The binder covered a largely helical patch on its target, a TIGR04076 family protein from Candidatus Thorarchaeota.

Target sequence: MKGRVKITVIKTFSPEEVFGHEILRDGKPIQACSYEVGEEFIMDHHLNRPKEFCGQAWHDLYNTLMIYYYGGDYDYPEPGVTYQPCSDGIRPVIFKIEKMRE

Starting design, an 82-residue minibinder: PPEPINAEDYRELLRLRAALEEILRDPGISPRLRYRARQYLLNVRAMIRAYDEDPDSVPREHFLFARRKSNEAIRYYREYFQ

Folding the sequences together gives this model.
């Protein structure tokens, strides 16, 4: 019933892409999150966050990761696959979450 | 190894499942509550199935998370829709 779950970075957005202008912090423009598009993370069997994975994004995805890990499925948009953003409204990242086969 | 859930925790999952199913049968709830209740029900159902297959397979910390989220939805439903 339990199985491995893969997270894939689908897209990152800079603040300029989101708002049409820069957002400054301490006088410097905030940059998009440093994920590489297509970067993959495999969730371990204890549901521990991978070291390189953002803590906030992990919190945002955790319920979905748990559902998939225990063999559950949203069946939306398709069986074994769903998509969720992180909750960062300034530099969001879109993730694909999928149950690994076999 | 993480402490697994016990029979009392399992009975709580059954109660949470029933409560979330009740919410989802109510046609008057908001789309936001319907979406949240469905997500939490999927999680609770998955844990019940895992426990039924192997009672030692569900770490208590996973249960505590599921209970917390389910109770948030149930309390919200009772306050605003019952």
């Amino acid at each position: 019933m339990k199985g491995r779950v893969k997270i894939t970075v689908i897209k990152t957005f800079s603040p300029e892409e989101v708002f049409g202008h820069e957002i400054l912090r301490d006088g410097k423009p905030i940059q998009a999150c440093s994920y590489e598009v297509g970067e993959e993370f495999i969730m371990d069997h204890h549901l521990n966050r991978p070291k390189e994975f953002c803590g906030q994004a992990w919190h945002d995805l955790y319920n979905t990761l748990m559902i998939y890990y225990y063999g559950g499925d949203y069946d939306y948009p398709e069986p074994g696959v769903t998509y969720q953003p992180c909750s960062d409204g300034i530099r969001p990242v879109i993730f694909k979450i999928e149950k690994m086969r076999e | 190894p993480p402490e697994p859930i016990n029979a009392e925790d399992y009975r709580e999952l059954l109660r949470l499942r029933a409560a979330l199913e009740e919410i989802l049968r109510d046609p008057g709830i908001s789309p936001r509550l319907r979406y949240r209740a469905r997500q939490y029900l999927l999680n609770v159902r998955a844990m019940i199935r895992a426990y039924d297959e192997d009672p030692d397979s569900v770490p208590r910390e996973h249960f505590l998370f599921a209970r917390r989220k389910s109770n948030e939805a149930i309390r919200y439903y009772r306050e605003y829709f019952q």

The target's helical residues Tyr62, Asn63, Met66, Ile67 and Tyr70 formed the middle of this patch, bordered by the loop residues Lys2, His46, Leu47 and Tyr74. The binder faced them mainly with its second and third helices. All structures and binding outcomes here were computed, with no affinity measurement behind them. Each design was built from, and compared with, the best so far, called the working design.

## Design 1: Positions 46, 57 and 65

Ala46Val/Ser57Ala/Phe65Leu altered three contacting binder residues. Ala46 had rested on the target's Tyr70, Ser57 had made a backbone-mediated hydrogen bond with its Lys2, and Phe65 had covered its Tyr62, Asn63 and Met66. Predicted affinity was lower than that of the starting design. No reliable pose emerged, and the loss could not be assigned to one change.

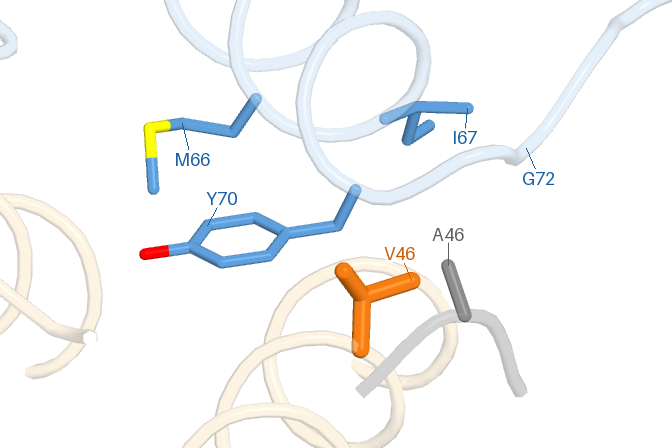
Ala46Val beside the target's Met66, Ile67 and Tyr70, with the old side chain gray, the new one orange and target residues blue. In every panel, a dashed line is a polar contact in that particular model; the text goes by what most predictions agree on, which may be fewer bonds.

## Design 2: Position 69

Lys69Arg exchanged one positive side chain for another in the binder's third helix, where lysine had no consistent target contact. Following this change, predicted binding was essentially unaltered. Arginine offers more hydrogen-bond donors, but the placement was too uncertain to show whether they found partners.

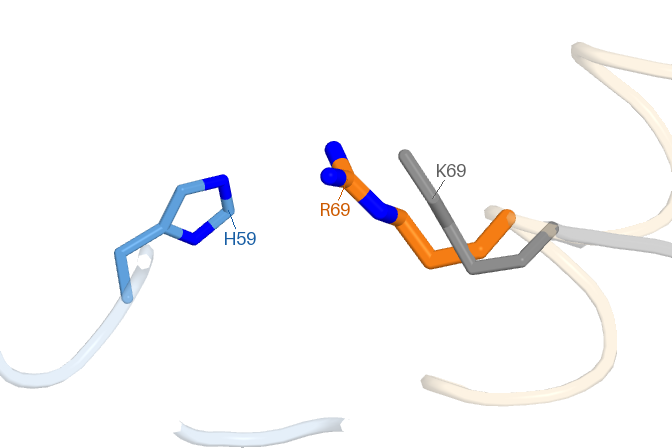
Lys69Arg near the target's His59.

## Design 3: Positions 2, 43 and 62

In Pro2Asn/Asn43Trp/His62Leu, the binder's Pro2 had touched the target's His46. Asn43 had hydrogen-bonded to the target's Asn63 beside Met66 and Ile67, while His62 had lain against its Leu47, Met66 and Tyr70, bonding to the last. In terms of predicted binding, this was a step backward. The complex was poorly defined, but bulky tryptophan and nonpolar leucine were unlikely to reproduce those hydrogen bonds.

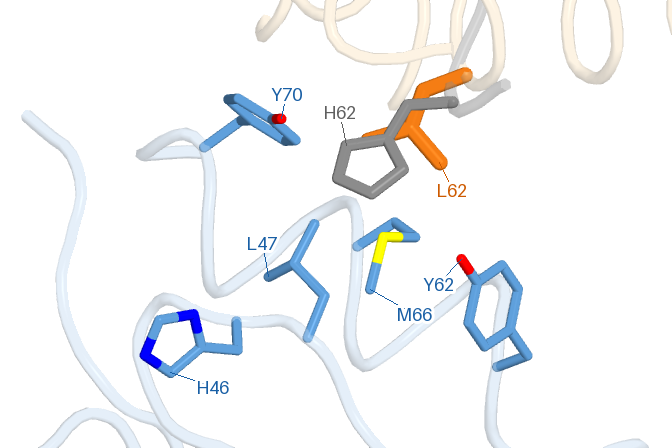
His62Leu among the target's Leu47, Met66 and Tyr70.

## Design 4: Positions 39, 40 and 62

Gln39His/Tyr40Thr/His62Met replaced the binder's Gln39, which had hydrogen-bonded to the target's Tyr74, Tyr40, which had leaned on its Asn63, and His62, which had bonded to its Tyr70. The variant's computed affinity fell below that of the working design, and no dependable pose was found. Methionine lacks histidine's polar ring, although either second-helix change might also have contributed.

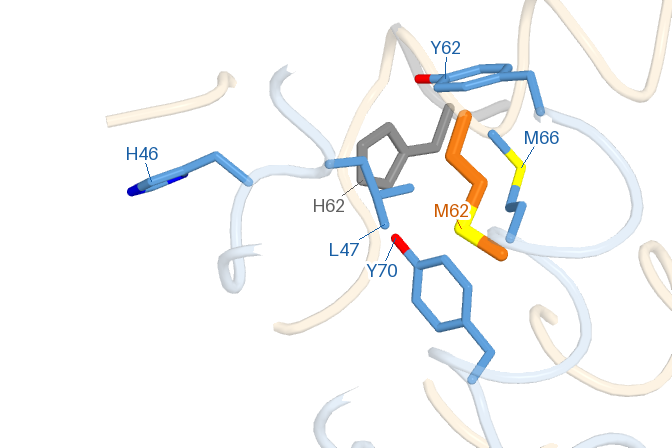
His62Met, overlaid on the earlier design's pose, near the target's Leu47, Met66 and Tyr70.

## Design 5: Position 65

Phe65Tyr added a hydroxyl to the binder ring that lay over the target's Tyr62, Asn63 and Met66. Predicted binding was about the same afterward. Tyrosine met the same residues and formed no hydrogen bond, suggesting that the hydroxyl was tolerated but unused.

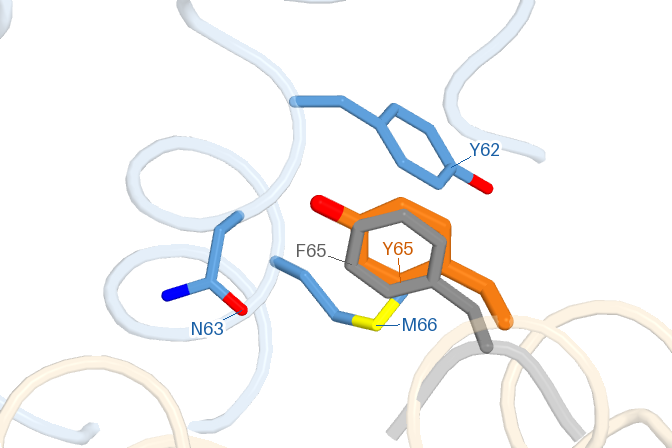
Phe65Tyr against the target's Tyr62, Asn63 and Met66.

## Design 6: Positions 43, 49 and 57

Asn43Gln/Arg49Phe/Ser57Tyr lengthened the binder amide that bonded to the target's Asn63. It also put aromatic rings in place of Arg49, which had grazed the target's Gly71 and Gly72, and Ser57, which had met its Lys2. For predicted binding, this was a setback. The pose was uncertain; the longer amide may have overshot its partner, but it was not tested alone.

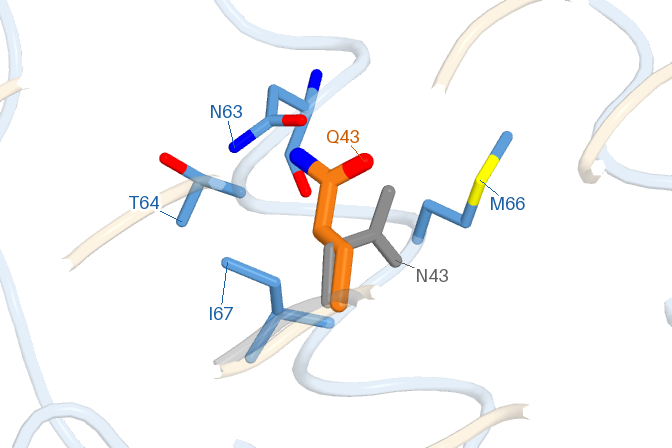
Asn43Gln, overlaid on the earlier design's pose, near the target's Asn63, Met66 and Ile67.

## Design 7: Positions 49, 61 and 65

Arg49Glu/Glu61Pro/Phe65Tyr combined the tyrosine of design 5 with changes at the binder's rim, where Arg49 had brushed the target's Gly71 and Gly72, and Glu61 its His46. Modelled affinity appeared level with that of the working design. Although no trustworthy pose resulted, this suggested that neither peripheral charge contributed much.

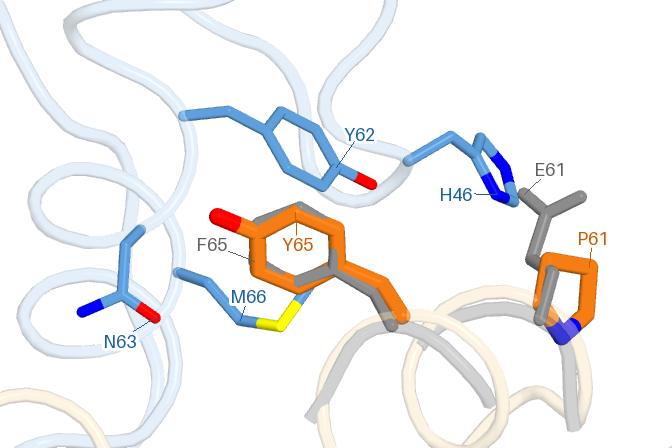
Phe65Tyr and Glu61Pro with the target's His46, Tyr62, Asn63 and Met66.

## Design 8: Positions 50, 53 and 65

Before Ala50Met/Glu53Ser/Phe65Ser, the binder's Ala50 had sat against the target's Tyr70, Glu53 had skimmed its Met1, and Phe65 had covered its Tyr62, Asn63 and Met66. Following these changes, predicted binding was reduced. With no clear pose, both crowding by methionine and the loss of nonpolar surface at binder position 65 remained possible causes.

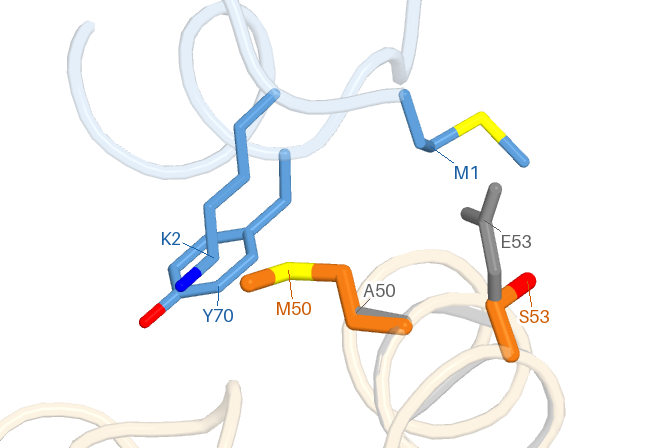
Ala50Met and Glu53Ser, overlaid on the earlier design's pose, near the target's Met1, Lys2 and Tyr70.

## Design 9: Positions 38, 46 and 49

Arg38Glu/Ala46Phe/Arg49Pro lay wholly in the binder's second helix. Arg38 had no regular partner, Ala46 had touched the target's Tyr70, and Arg49 had only just reached its Gly71 and Gly72. In predicted binding, the variant lost ground, and its placement was unresolved. Phenylalanine may have been too large for alanine's space, and proline, which lacks a backbone NH, may have disrupted the helix.

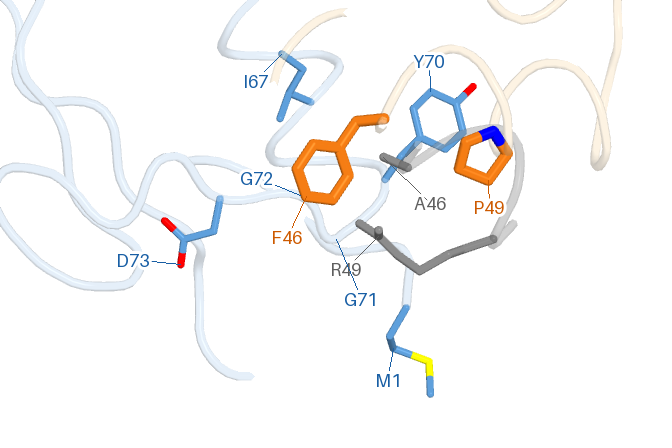
Ala46Phe and Arg49Pro near the target's Ile67, Tyr70, Gly71 and Gly72.

## Design 10: Positions 59, 65 and 69

Pro59Arg/Phe65Val/Lys69Arg changed the binder's loop residue Pro59, which had scarcely reached the target's Tyr70, along with Phe65, over its Tyr62, Asn63 and Met66, and the unengaged Lys69. Predicted affinity was higher, and this became the working design.

Arg59 lay against the target's His45, hydrogen-bonded to that residue's backbone, and made a backbone-mediated bond with the target's Tyr70. Val65 still covered the target's Tyr62 and Met66, while Arg69 touched Tyr62 and His59, bonding to the latter's backbone. Meanwhile, the binder's Asn43 lost its bond to the target's Asn63, Met47 left the target's Met66, and Ala50 eased off its Tyr70. Since Lys69Arg alone had been neutral, the gain probably required at least one of the other changes. Replacing proline frees a backbone NH, which might explain the new bond to Tyr70.

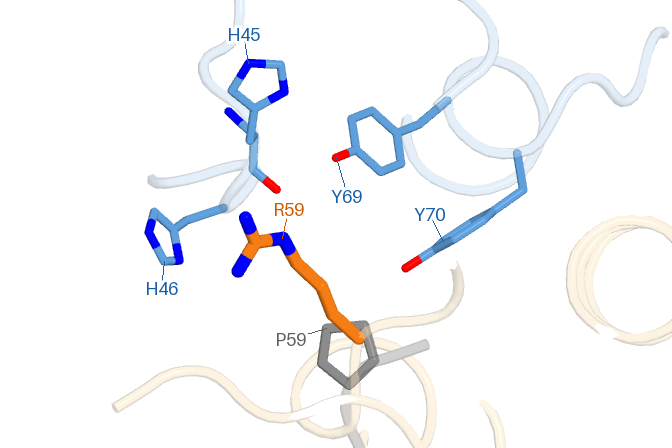
Pro59Arg beside the target's His45, His46, Tyr69 and Tyr70.

## Design 11: Position 39

Gln39Asn shortened an amide in the binder's second helix. In the working design, Gln39 had touched and hydrogen-bonded to the target's Tyr74, with a backbone-mediated bond to its Asn63. Following this single change, predicted binding was enhanced, and it was carried forward.

Asn39 kept those contacts and added a side-chain bond to the target's Asn63. The binder's Asn43 also regained its bond to Asn63, and His62 settled against the target's Met66. The shorter amide apparently suited the spacing between Asn63 and Tyr74, perhaps letting the helix seat more closely.

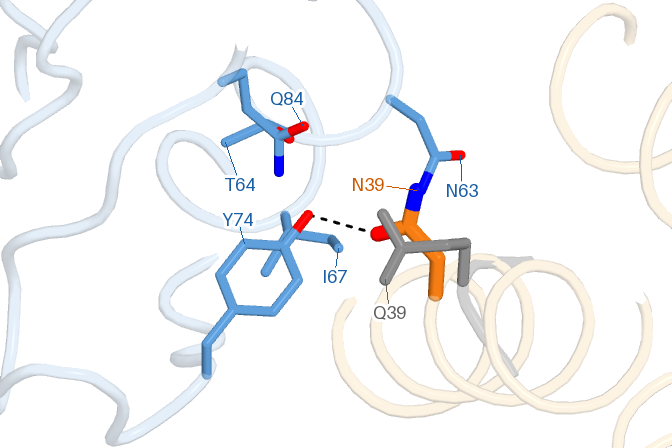
Gln39Asn with the target's Asn63, Ile67 and Tyr74.

## Design 12: Positions 43, 59 and 69

Asn43Leu/Arg59Pro/Arg69Met replaced three polar binder residues, which in the working design had hydrogen-bonded to the target's Asn63, to its His46 and Tyr70, and to its His59, respectively. In terms of predicted binding, this was a large step backward. No credible pose remained, plausibly because nonpolar residues could not sustain these bonds, though their separate costs were unknown.

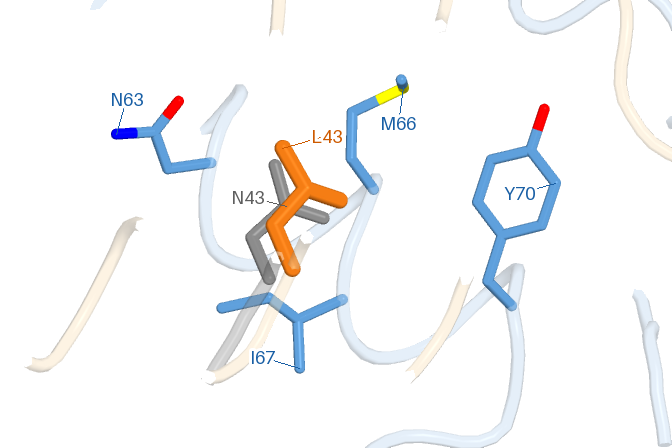
Asn43Leu near the target's Asn63, Met66 and Ile67.

## Design 13: Positions 46, 53 and 62

In Ala46Thr/Glu53Asp/His62Tyr, the binder's Ala46 had contacted the target's Tyr70, and Glu53 its Met1. His62 had nestled among the target's Leu47, Met66, Tyr69 and Tyr70, hydrogen-bonding to Tyr70. Computed affinity was far lower than that of the working design.

The binder shifted. Thr46 still met the target's Tyr70, but Asp53 had no lasting contact. The binder's new Tyr62 touched the target's Tyr62, Met66 and Tyr70, having lost Leu47, Tyr69 and the hydrogen bond. Farther away, the binder's Asn39 parted from the target's Tyr74 and lost its backbone-mediated bond to Asn63. The larger ring, or the branched threonine, may have levered the helices out of position.

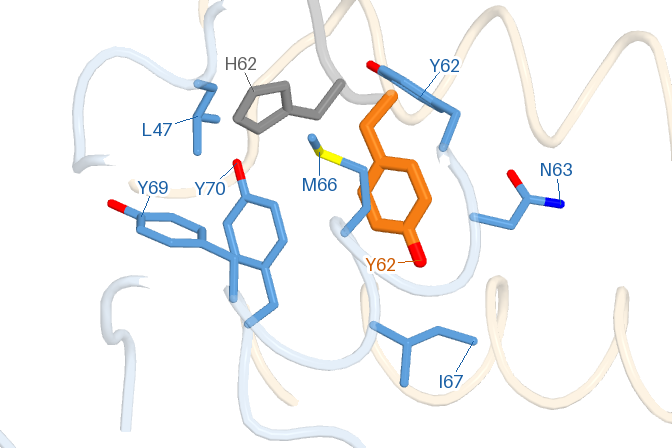
His62Tyr among the target's Leu47, Tyr62, Met66, Tyr69 and Tyr70.

## Design 14: Positions 47, 50 and 58

Met47Gln/Ala50Val/Val58Tyr altered binder residues surrounding the target's Tyr70, which Met47 and Val58 had pressed against and Ala50 had touched lightly. Following these changes, predicted binding was sharply reduced. The pose was indeterminate, but added polarity and bulk may have spoiled a close nonpolar fit around that ring.

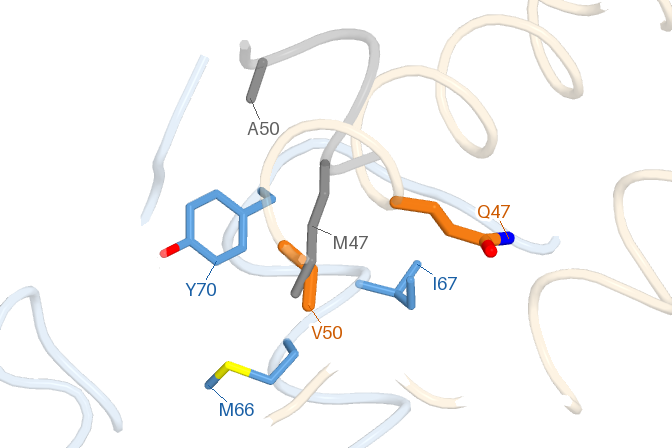
Met47Gln and Ala50Val near the target's Met66, Ile67 and Tyr70.

## Design 15: Position 8

Glu8Ala removed a charge from the binder's first helix, where Glu8 had no stable target contact. In predicted binding, it was neither a gain nor a loss, and it was not adopted at this stage. Alanine likewise stayed clear of the target. The binder's Asn43 lost its packing against the target's Asn63, without evident cost.

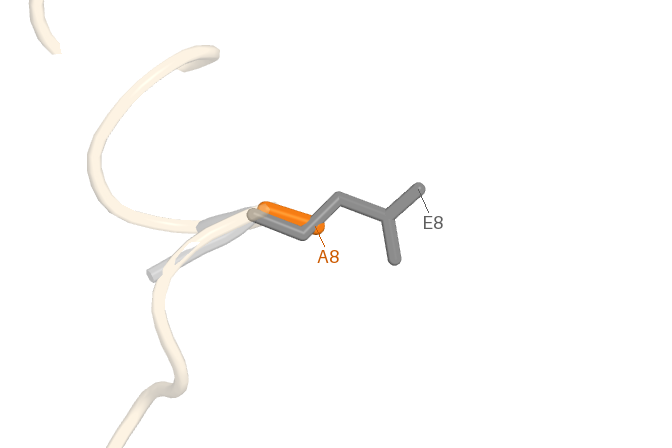
Glu8Ala, with no target residue close enough to be drawn.

## Design 16: Positions 53, 59 and 62

Glu53Leu/Arg59His/His62Ile replaced the binder's Glu53, which had touched the target's Met1, Arg59, which had bonded to its His46 and Tyr70, and His62, which had also bonded to Tyr70. Modelled affinity dropped far below that of the working design, leaving no convincing pose. Every replacement of the binder's His62 had accompanied a loss, suggesting a need for its compact polar ring, although it was never changed alone.

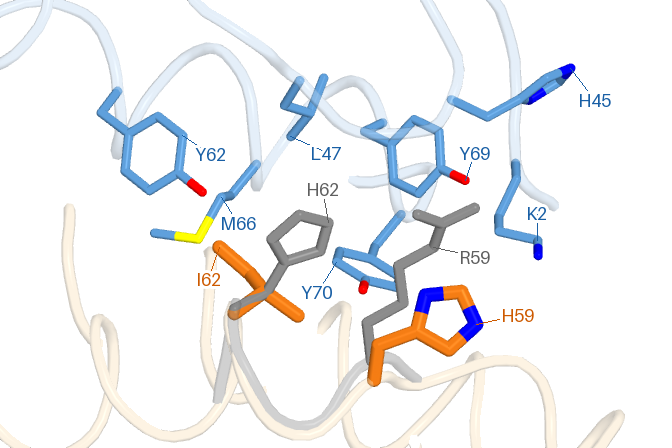
His62Ile and Arg59His, overlaid on the earlier design's pose, near the target's His45, Leu47, Met66 and Tyr70.

## Design 17: Positions 2, 35 and 50

Before Pro2Asn/Tyr35Thr/Ala50Asp, the binder's Tyr35 had hydrogen-bonded to the target's Gln84, while Pro2 and Ala50 had made glancing contact with its His46 and Tyr70, respectively. Predicted binding was greatly weakened by this combination, and no pose could be trusted. Threonine was probably too short to reach Gln84, and aspartate may have been costly to bury beside Tyr70.

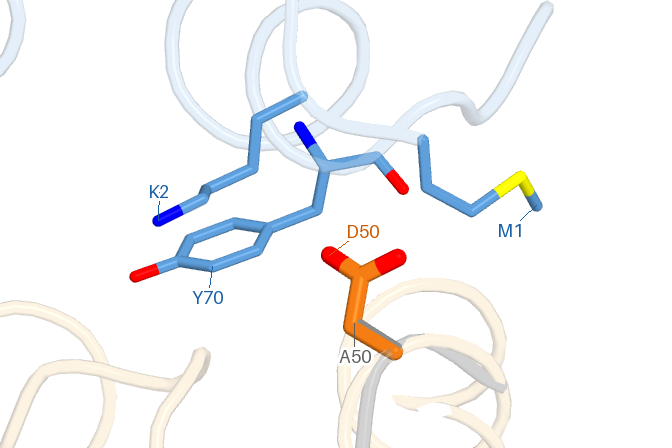
Ala50Asp, overlaid on the earlier design's pose, near the target's Met1, Lys2 and Tyr70.

## Design 18: Position 53

Glu53Arg reversed the charge of the binder residue that lay against the target's Met1. For predicted binding, it was neither an advance nor a retreat. Arginine made no persistent contact, implying that touching the target's N-terminus mattered little.

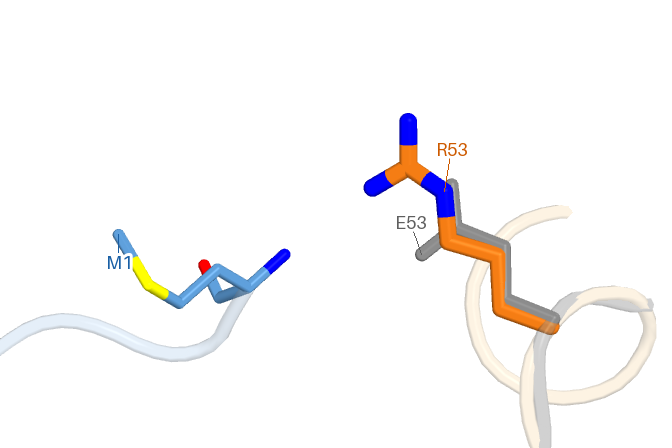
Glu53Arg near the target's Met1.

## Design 19: Positions 8, 32 and 59

Glu8Ala/Arg32Asn/Arg59Gln changed two binder residues without steady target contacts, together with Arg59, which had bonded to the target's His46 and Tyr70. Predicted affinity rose above that of the working design, and all three changes were kept.

Ala8 and Asn32 remained unengaged. Gln59 hydrogen-bonded to the backbone of the target's His45 and retained the backbone-mediated bond to its Tyr70, so a positive charge seemed unnecessary there. Glu8Ala had been neutral alone, but Arg32Asn and Arg59Gln were never separated, and the contacts did not clearly explain the gain.

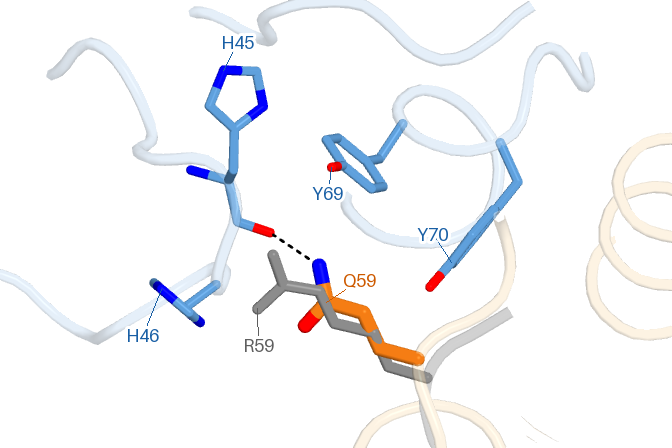
Arg59Gln beside the target's His45, His46, Tyr69 and Tyr70.

## The resulting interface

Design 19 was the best overall, with a confidently modelled interface and predicted binding far better than at the start, from which it differed by Glu8Ala/Arg32Asn/Gln39Asn/Pro59Gln/Phe65Val/Lys69Arg.

Final sequence: PPEPINAADYRELLRLRAALEEILRDPGISPNLRYRARNYLLNVRAMIRAYDEDPDSVQREHFLVARRRSNEAIRYYREYFQ

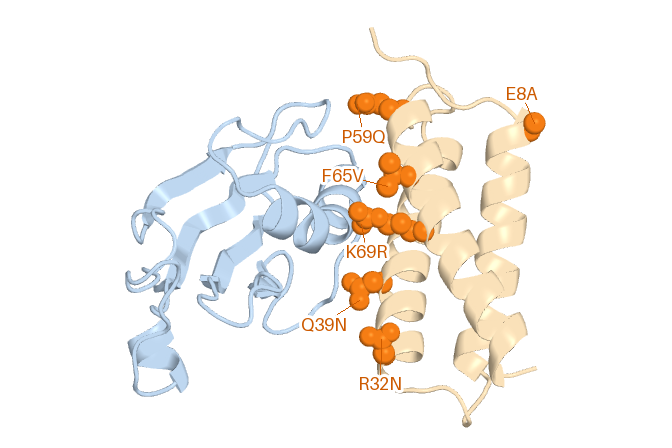
The final complex, with the target pale blue, the binder pale orange and side chains that differ from the start as orange spheres.

The predictions favored short amides at binder positions 39 and 43, facing the target's Asn63, with Asn39 also reaching its Tyr74; Gln39Asn was the only gain traced to a single change. Nearby, the binder's Tyr35 bonded to the target's Gln84, and Leu42 covered its Ile67 and Tyr74. Around the target's Tyr70, they favored a close nonpolar fit from the binder's Ala46, Met47 and Val58, a small residue at 50, and histidine at 62 to combine packing with hydrogen bonding. The better designs also carried glutamine or arginine at binder position 59, toward the target's His45 and His46, valine at 65 over its Tyr62 and Met66, and arginine at 69 beside its His59. Binder positions 8 and 53 appeared permissive.

The predictions weighed against added bulk or charge at binder positions 46 and 50, replacement of the binder's His62, proline within its second helix, and nonpolar substitutes for its hydrogen-bonding residues. These cautions came from combined changes, so each was an inference about the individual position.